Side-chain choices in a minibinder against a cyanobacterial DUF6876 protein

A tryptophan on a target loop, surrounded by binder side chains, was the most distinctive residue of this site. The target was a DUF6876 domain-containing protein from Cyanophyceae, possibly a single domain of it, and the binder was a three-helix miniprotein of 81 residues. All structures and outcomes here came from computed predictions, and no affinity was measured.

Target sequence: MKIYIEVKVVESVEKINAKFKQLIGSDVIYQHWLGMRYTSGIKYLAEAAECFWLLDAIASHQNPYLLSNPQLQEFQIWRLVVQDKSGILICELDTNQEVMRQEIPYTNFPLPHIKLYLVQKVLLLPNEY

Starting binder sequence: MSLIDKIVEEFKKFMEDFKKNEKSLNAEQLKKYLEKYKELMEFMEEFIDDDPEKLEYYVKFIQEATEFRHKIQKDLYEAEQ

Modelled complex:
């Protein structure tokens, strides 16, 4: 089970990257119901890795407390780190400048690590920044 | 009561139903709970209103729903061991 799931997700990430290269220049931006926006690349990732919950979690942290820092209104780094089926979701102001973290007691997210950028309320894949 | 308020209330009833039955659920039943979770989240996305006074309420609800999803997935993992 675990090996099959991990292989399936790795293949899905490769498919996402290939499709994103085909979509370079796309105007399509999607909107999360809490107001965060995201690219078609992010949408495809969320579908392929079944991780819309990650978009929900990031969007749920876009609140007056976090956004009281003007730098975070313009730029945020989001990392999900998974070890032994538990996760830590981390928001950074810049490399190694953590501003908050959320413990995730259990996740089946298929990769040990992913990094996303939130730029002026648009969530991006690393290769879209 | 707005449509989104009805959807949120149905979601809460769904979460309470899970809590009552959790210890008796098998893997197939847990997969059905995950499918219904996804459907309810899609309904919320479609019908959410943009009332800024409700923003804090919706944020707290999403955080609860995310924890709920993780609990179902943990139970499913254990059931398949």

In the starting model, that tryptophan, W33, lay against binder residues M44, E45, I48, Y58 and I62. The binder's third helix ran past target S60, D56 and W53 and on to Y106, while binder K38 in the second helix formed a salt bridge with target E50. Each mutant was compared with the best design so far, initially the starting binder, and substitution positions always refer to the binder.

1. R to D at position 69, in the third helix, was predicted to be damaging. The arginine had rested against target W53 and donated a hydrogen bond to the backbone of target E50. The mutant could not be placed reliably on the target. A short, negative side chain would plausibly cover the tryptophan poorly and be repelled by E50.

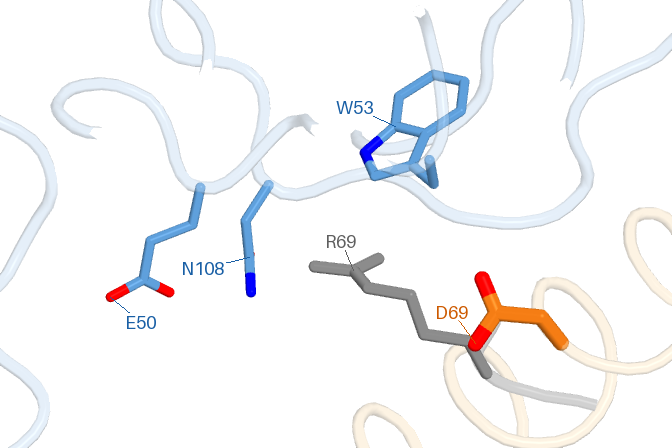
R to D at position 69, with the old side chain in gray, the new one in orange and target E50, W53 and N108 in blue. These views use one predicted model apiece and draw its polar contacts as dashes; some don't hold up in repeat predictions, and the text doesn't count them.

2. Y to H at position 77, farther along the third helix, was predicted to be tolerated, with no clear gain. Tyrosine had touched target K85 and Y106, whereas histidine kept only Y106, and the salt bridge from binder K38 to target E50 also disappeared. The smaller ring apparently sufficed, but it was not adopted.

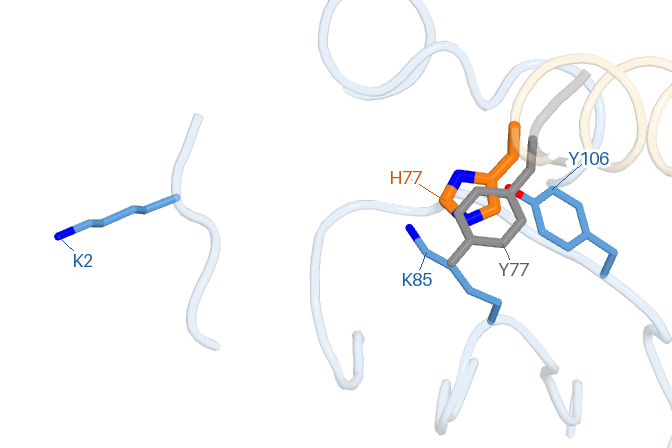
Y to H at position 77, shown with target K85 and Y106.

3. E to I at position 80, near the binder's C terminus, was predicted to be damaging. The glutamate had made no consistent contact with the target, and the mutant's binding geometry was uncertain. The contacts did not explain this result.

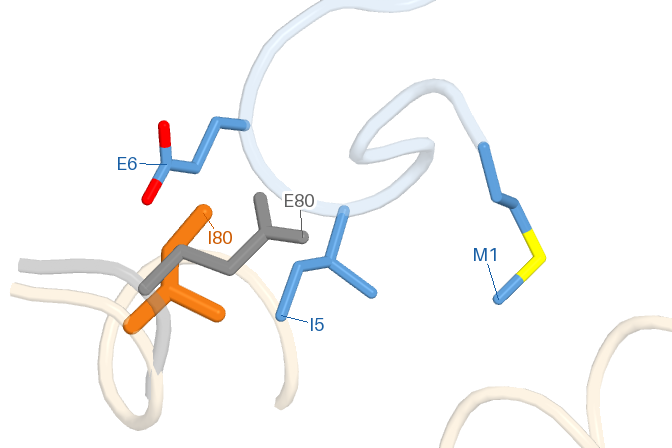
E to I at position 80, with target M1, I5 and E6.

4. The prediction for Y to S at position 58 was that it would be damaging. This third-helix tyrosine had lain against target W33, and with serine no dependable arrangement of the complex emerged. Serine has little nonpolar surface and is a weak helix former, so it may have left W33 less well covered or loosened the helix.

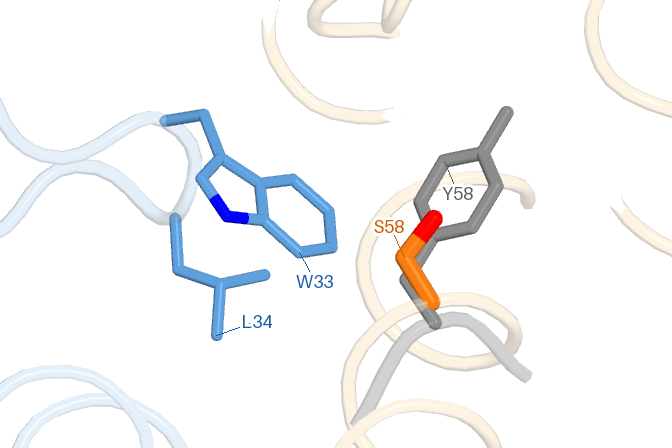
Y to S at position 58, alongside target W33 and L34.

5. Y to R at position 77 was predicted to be damaging. The tyrosine's contacts with target K85 and Y106 gave way to a complex too uncertain to interpret. Since histidine had been accepted, the position may have preferred an aromatic ring, or disfavored a full positive charge near K85.

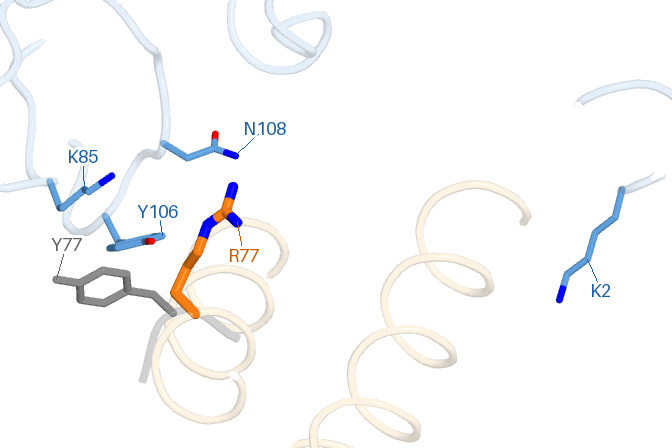
Y to R at position 77, with target K85, Y106 and N108.

6. R to K at position 69 preserved the charge but was predicted to be damaging. No trustworthy placement was obtained, so positive charge alone did not reproduce the arginine's role. Lysine lacks the flat guanidinium group and may have been a poorer match for target W53 and the backbone of E50.

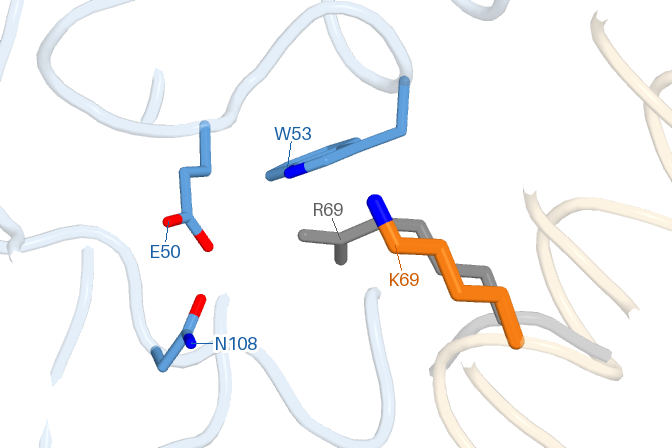
R to K at position 69, shown with target E50, W53 and N108.

7. In the second helix, Y to K at position 37 was predicted to be damaging. The tyrosine had only grazed target D56, and the mutant's position was too doubtful to establish any new charge pairing. The tyrosine might have supported the binder's own fold, although the interface contacts left the cause open.

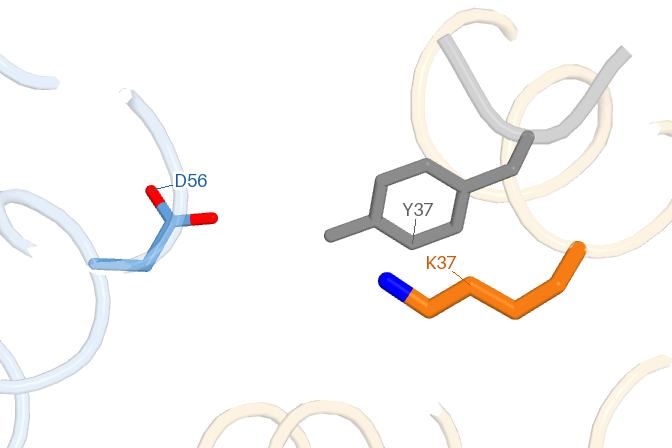
Y to K at position 37, with target D56.

8. E to Y at position 45, also in the second helix, was predicted to be tolerated and roughly neutral. Glutamate had touched target W33 while holding its negative charge near target D56. Tyrosine contacted W33, F52 and D56 and formed a hydrogen bond with D56. However, the binder shifted, separating its M44 from target W33 and its I62 from target L34. Gains and losses may have cancelled, and E45 stayed.

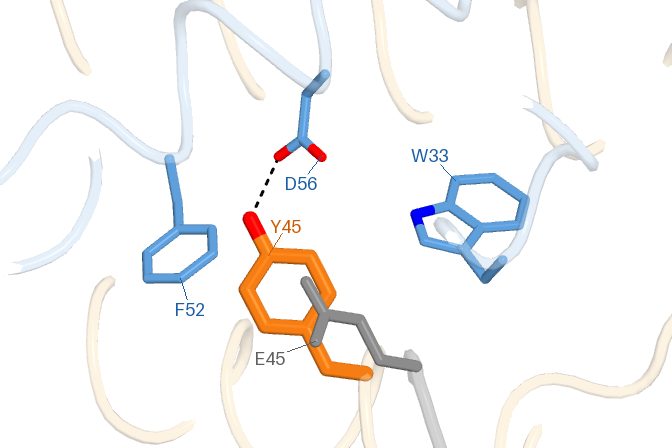
E to Y at position 45, alongside target W33, F52 and D56.

9. M to K at position 41 was predicted to be strongly advantageous. This second-helix methionine had made only glancing contact with target W33 and D56, whereas lysine formed a salt bridge with D56. Giving that carboxylate a partner apparently outweighed the loss of binder M44's contact with target W33 and binder I62's with target L34. The contrast with position 37 suggested that placement of the charge mattered. This mutant became the best design so far.

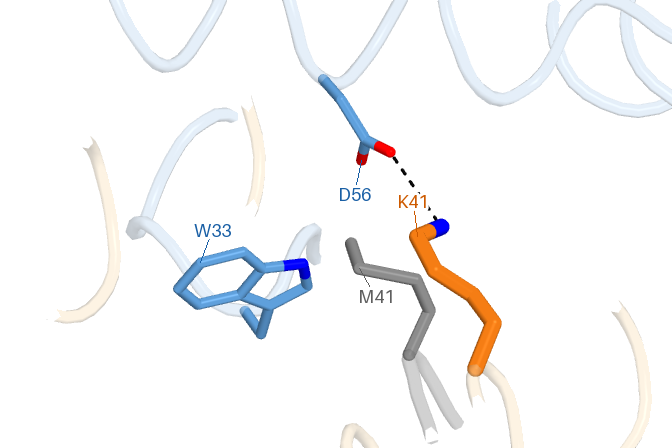
M to K at position 41, with target W33 and D56.

10. With K41 in place, E to Q at position 35 was predicted to be tolerated, making little difference. Neither side chain consistently reached the target from this part of the second helix, so removing the charge probably had little bearing on the interface. E35 was retained.

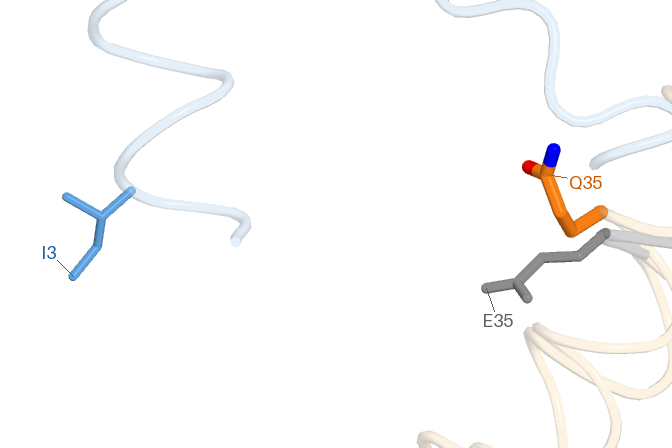
E to Q at position 35, shown with target I3.

11. I to L at position 48, in the loop between the second and third helices, was predicted to be damaging. Both isomers touched target W33, so the contacts offered no clear explanation. Moving the side chain's branch point may have altered the fit in this version of the loop.

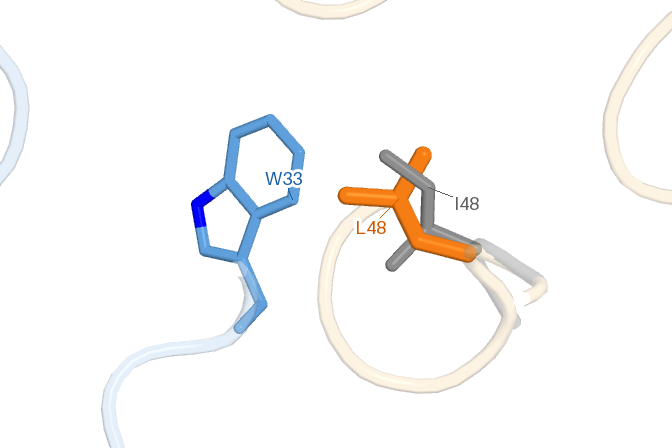
I to L at position 48, with target W33.

12. At the next loop residue, D to V at position 49 was predicted to be advantageous. Aspartate had lacked a regular partner on the target. Valine lay against target W33, and their backbones formed a hydrogen bond. Binder I4 and M44 also gained contact with W33, while binder I48 moved from W33 to target Q31 and binder V59 left target L34. Replacing a carboxylate with a nonpolar group probably let the loop settle against the tryptophan. V49 was carried forward with K41.

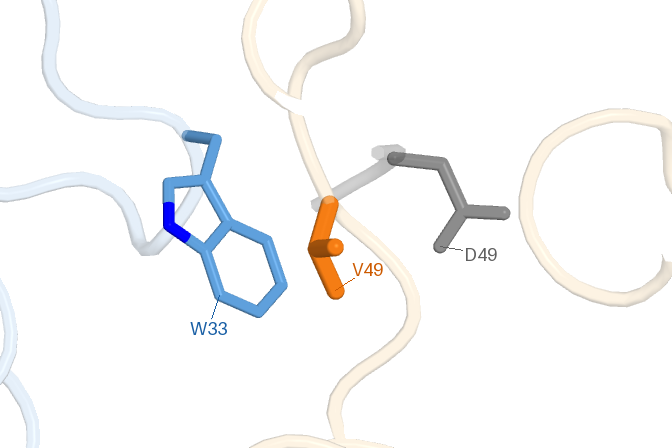
D to V at position 49 with target W33, the old binder superimposed on the new pose.

13. M to S at position 44, in the second helix, was predicted to be severely damaging. Methionine had rested against target W33, which serine scarcely reached, and binder E45 lost its W33 contact too. Binder V59, F61 and Q63 gained contacts with target L34, W33 and S60, respectively, without making up the deficit. The long nonpolar side chain seemed important for enclosing the tryptophan.

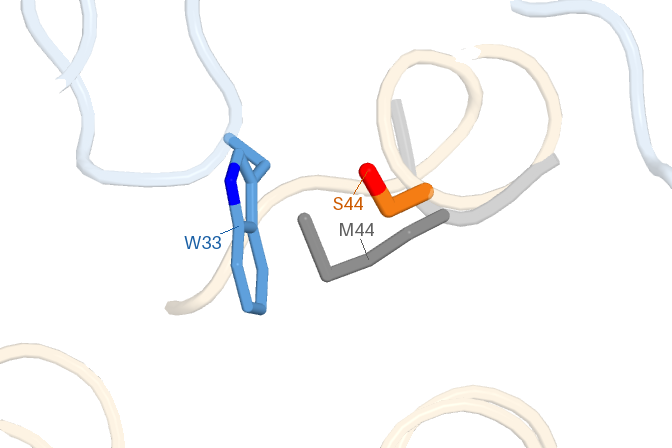
M to S at position 44 with target W33, the old binder overlaid on the new pose.

14. Y to W at position 77 was predicted to be tolerated, without a net benefit. Tryptophan kept the contact with target K85 but lost the one with Y106. The larger ring appeared to offer nothing extra, and tyrosine remained.

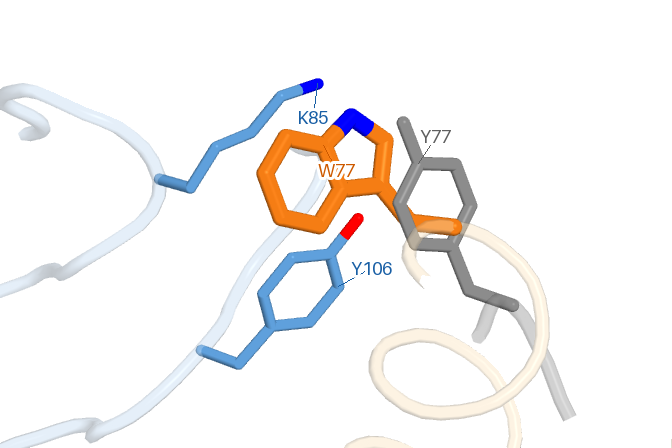
Y to W at position 77, alongside target K85 and Y106.

15. R to L at position 69 was predicted to be advantageous. Leucine stayed against target W53 while giving up the hydrogen bond to the E50 backbone, and binder H70 lost contact with target I104. Taken with aspartate and lysine, this suggested that a good fit against W53 mattered more than charge, although those mutants had been made in the starting binder. Leucine is nonpolar and favors helices, both plausible benefits here. L69 joined K41 and V49 in the best design so far.

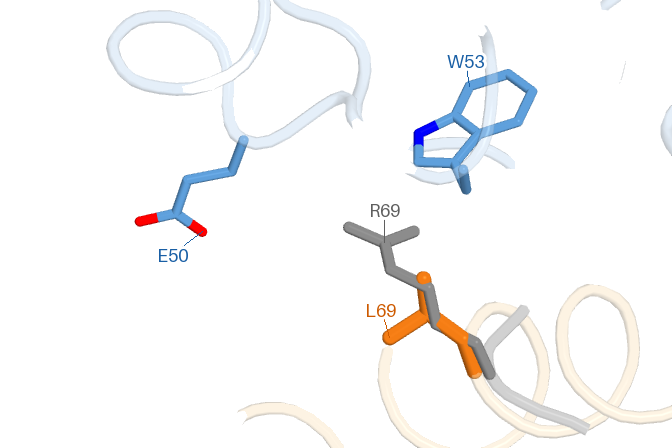
R to L at position 69, with target E50 and W53.

16. Shortening an acid, E to D at position 45, was predicted to be tolerated and essentially neutral. Both side chains left a negative charge near target D56, so any repulsion presumably persisted. The substitution was not kept.

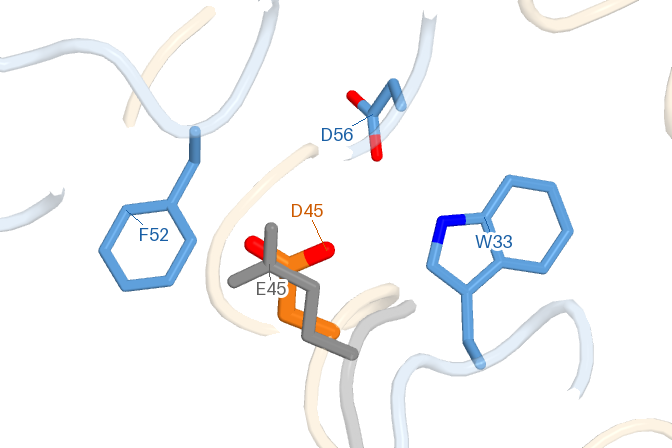
E to D at position 45, shown with target W33, F52 and D56.

17. Y to F at position 77 was predicted to be tolerated, about level with the best design so far. Tyrosine by then touched only target K85, while phenylalanine reached both K85 and Y106. The hydroxyl seemed dispensable, but its removal brought no clear gain and Y77 stayed.

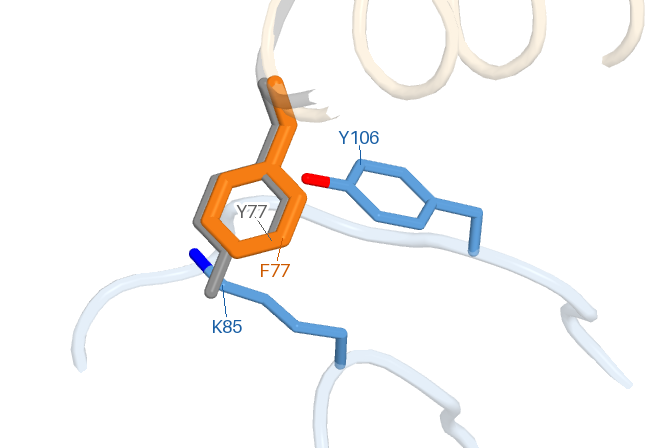
Y to F at position 77, with target K85 and Y106.

18. I to L at position 48, now made alongside V49 and L69, was predicted to be tolerated, with little effect. Isoleucine touched target Q31, and leucine touched both Q31 and W33. The same substitution had been damaging in mutant 11, so the loop's altered contacts may have made this position more forgiving. I48 was retained.

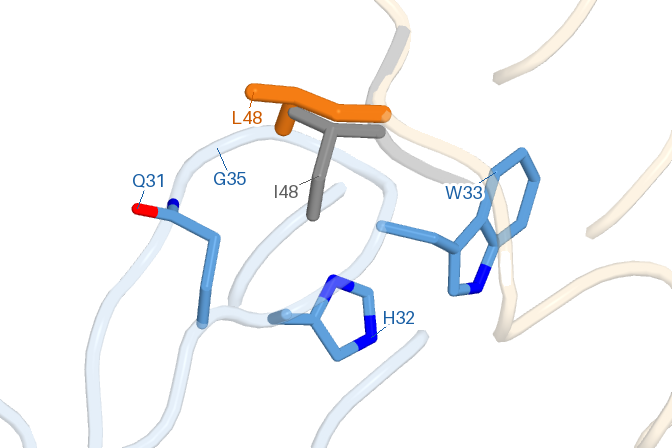
I to L at position 48, alongside target Q31, H32 and W33.

19. In the third helix, Q to V at position 63 was predicted to be tolerated, changing little. Each side chain only brushed target S60, consistent with a peripheral role. Valine was not adopted.

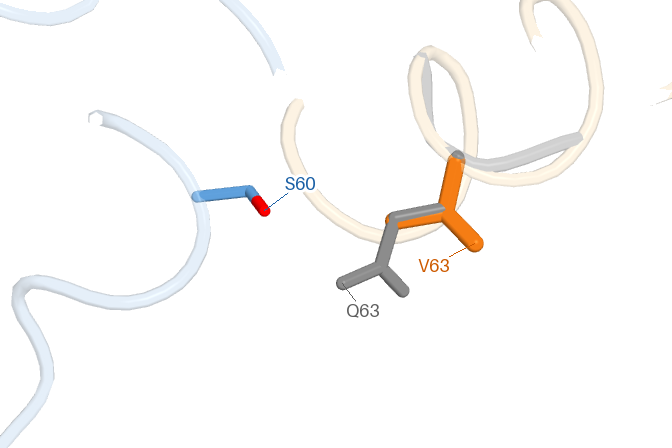
Q to V at position 63 with target S60, the old binder superimposed on the new pose.

The best design overall was mutant 15, which combined M to K at position 41, D to V at position 49 and R to L at position 69. It was predicted to be far better than the starting binder, and its interface was modelled with confidence.

Final binder sequence: MSLIDKIVEEFKKFMEDFKKNEKSLNAEQLKKYLEKYKELKEFMEEFIVDDPEKLEYYVKFIQEATEFLHKIQKDLYEAEQ

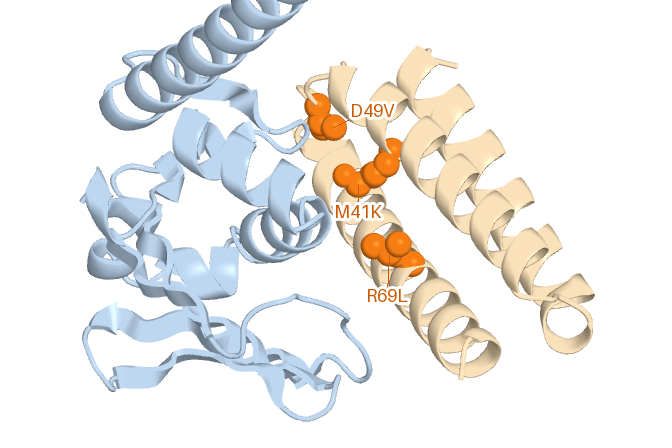
The final complex, with the target in pale blue, the binder in pale orange and side chains that differ from the start as orange spheres.

The predictions favored a largely nonpolar enclosure for target W33, supplied by binder I4, M44, V49, Y58 and I62, with a backbone hydrogen bond from V49. They also favored a lysine at position 41 to pair with target D56, alongside the existing salt bridge from binder K38 to target E50. Target W53 was covered by binder T66, L69 and H70, with leucine the best residue tried at position 69. Binder H70, Q73 and K74 met target Y106, H70 adding a hydrogen bond to its backbone, although these three positions were never varied. Position 77, near target K85, accepted every aromatic ring tried.

The predictions disfavored serine in place of the large side chains at positions 44 and 58, aspartate or lysine at 69, and arginine at 77. Lysine at 37 and isoleucine at 80 were also unfavorable for less clear reasons, and leucine at 48 was at best neutral. Overall, the models favored a binder that covered both target tryptophans with nonpolar surface and placed a positive charge where it could pair with D56.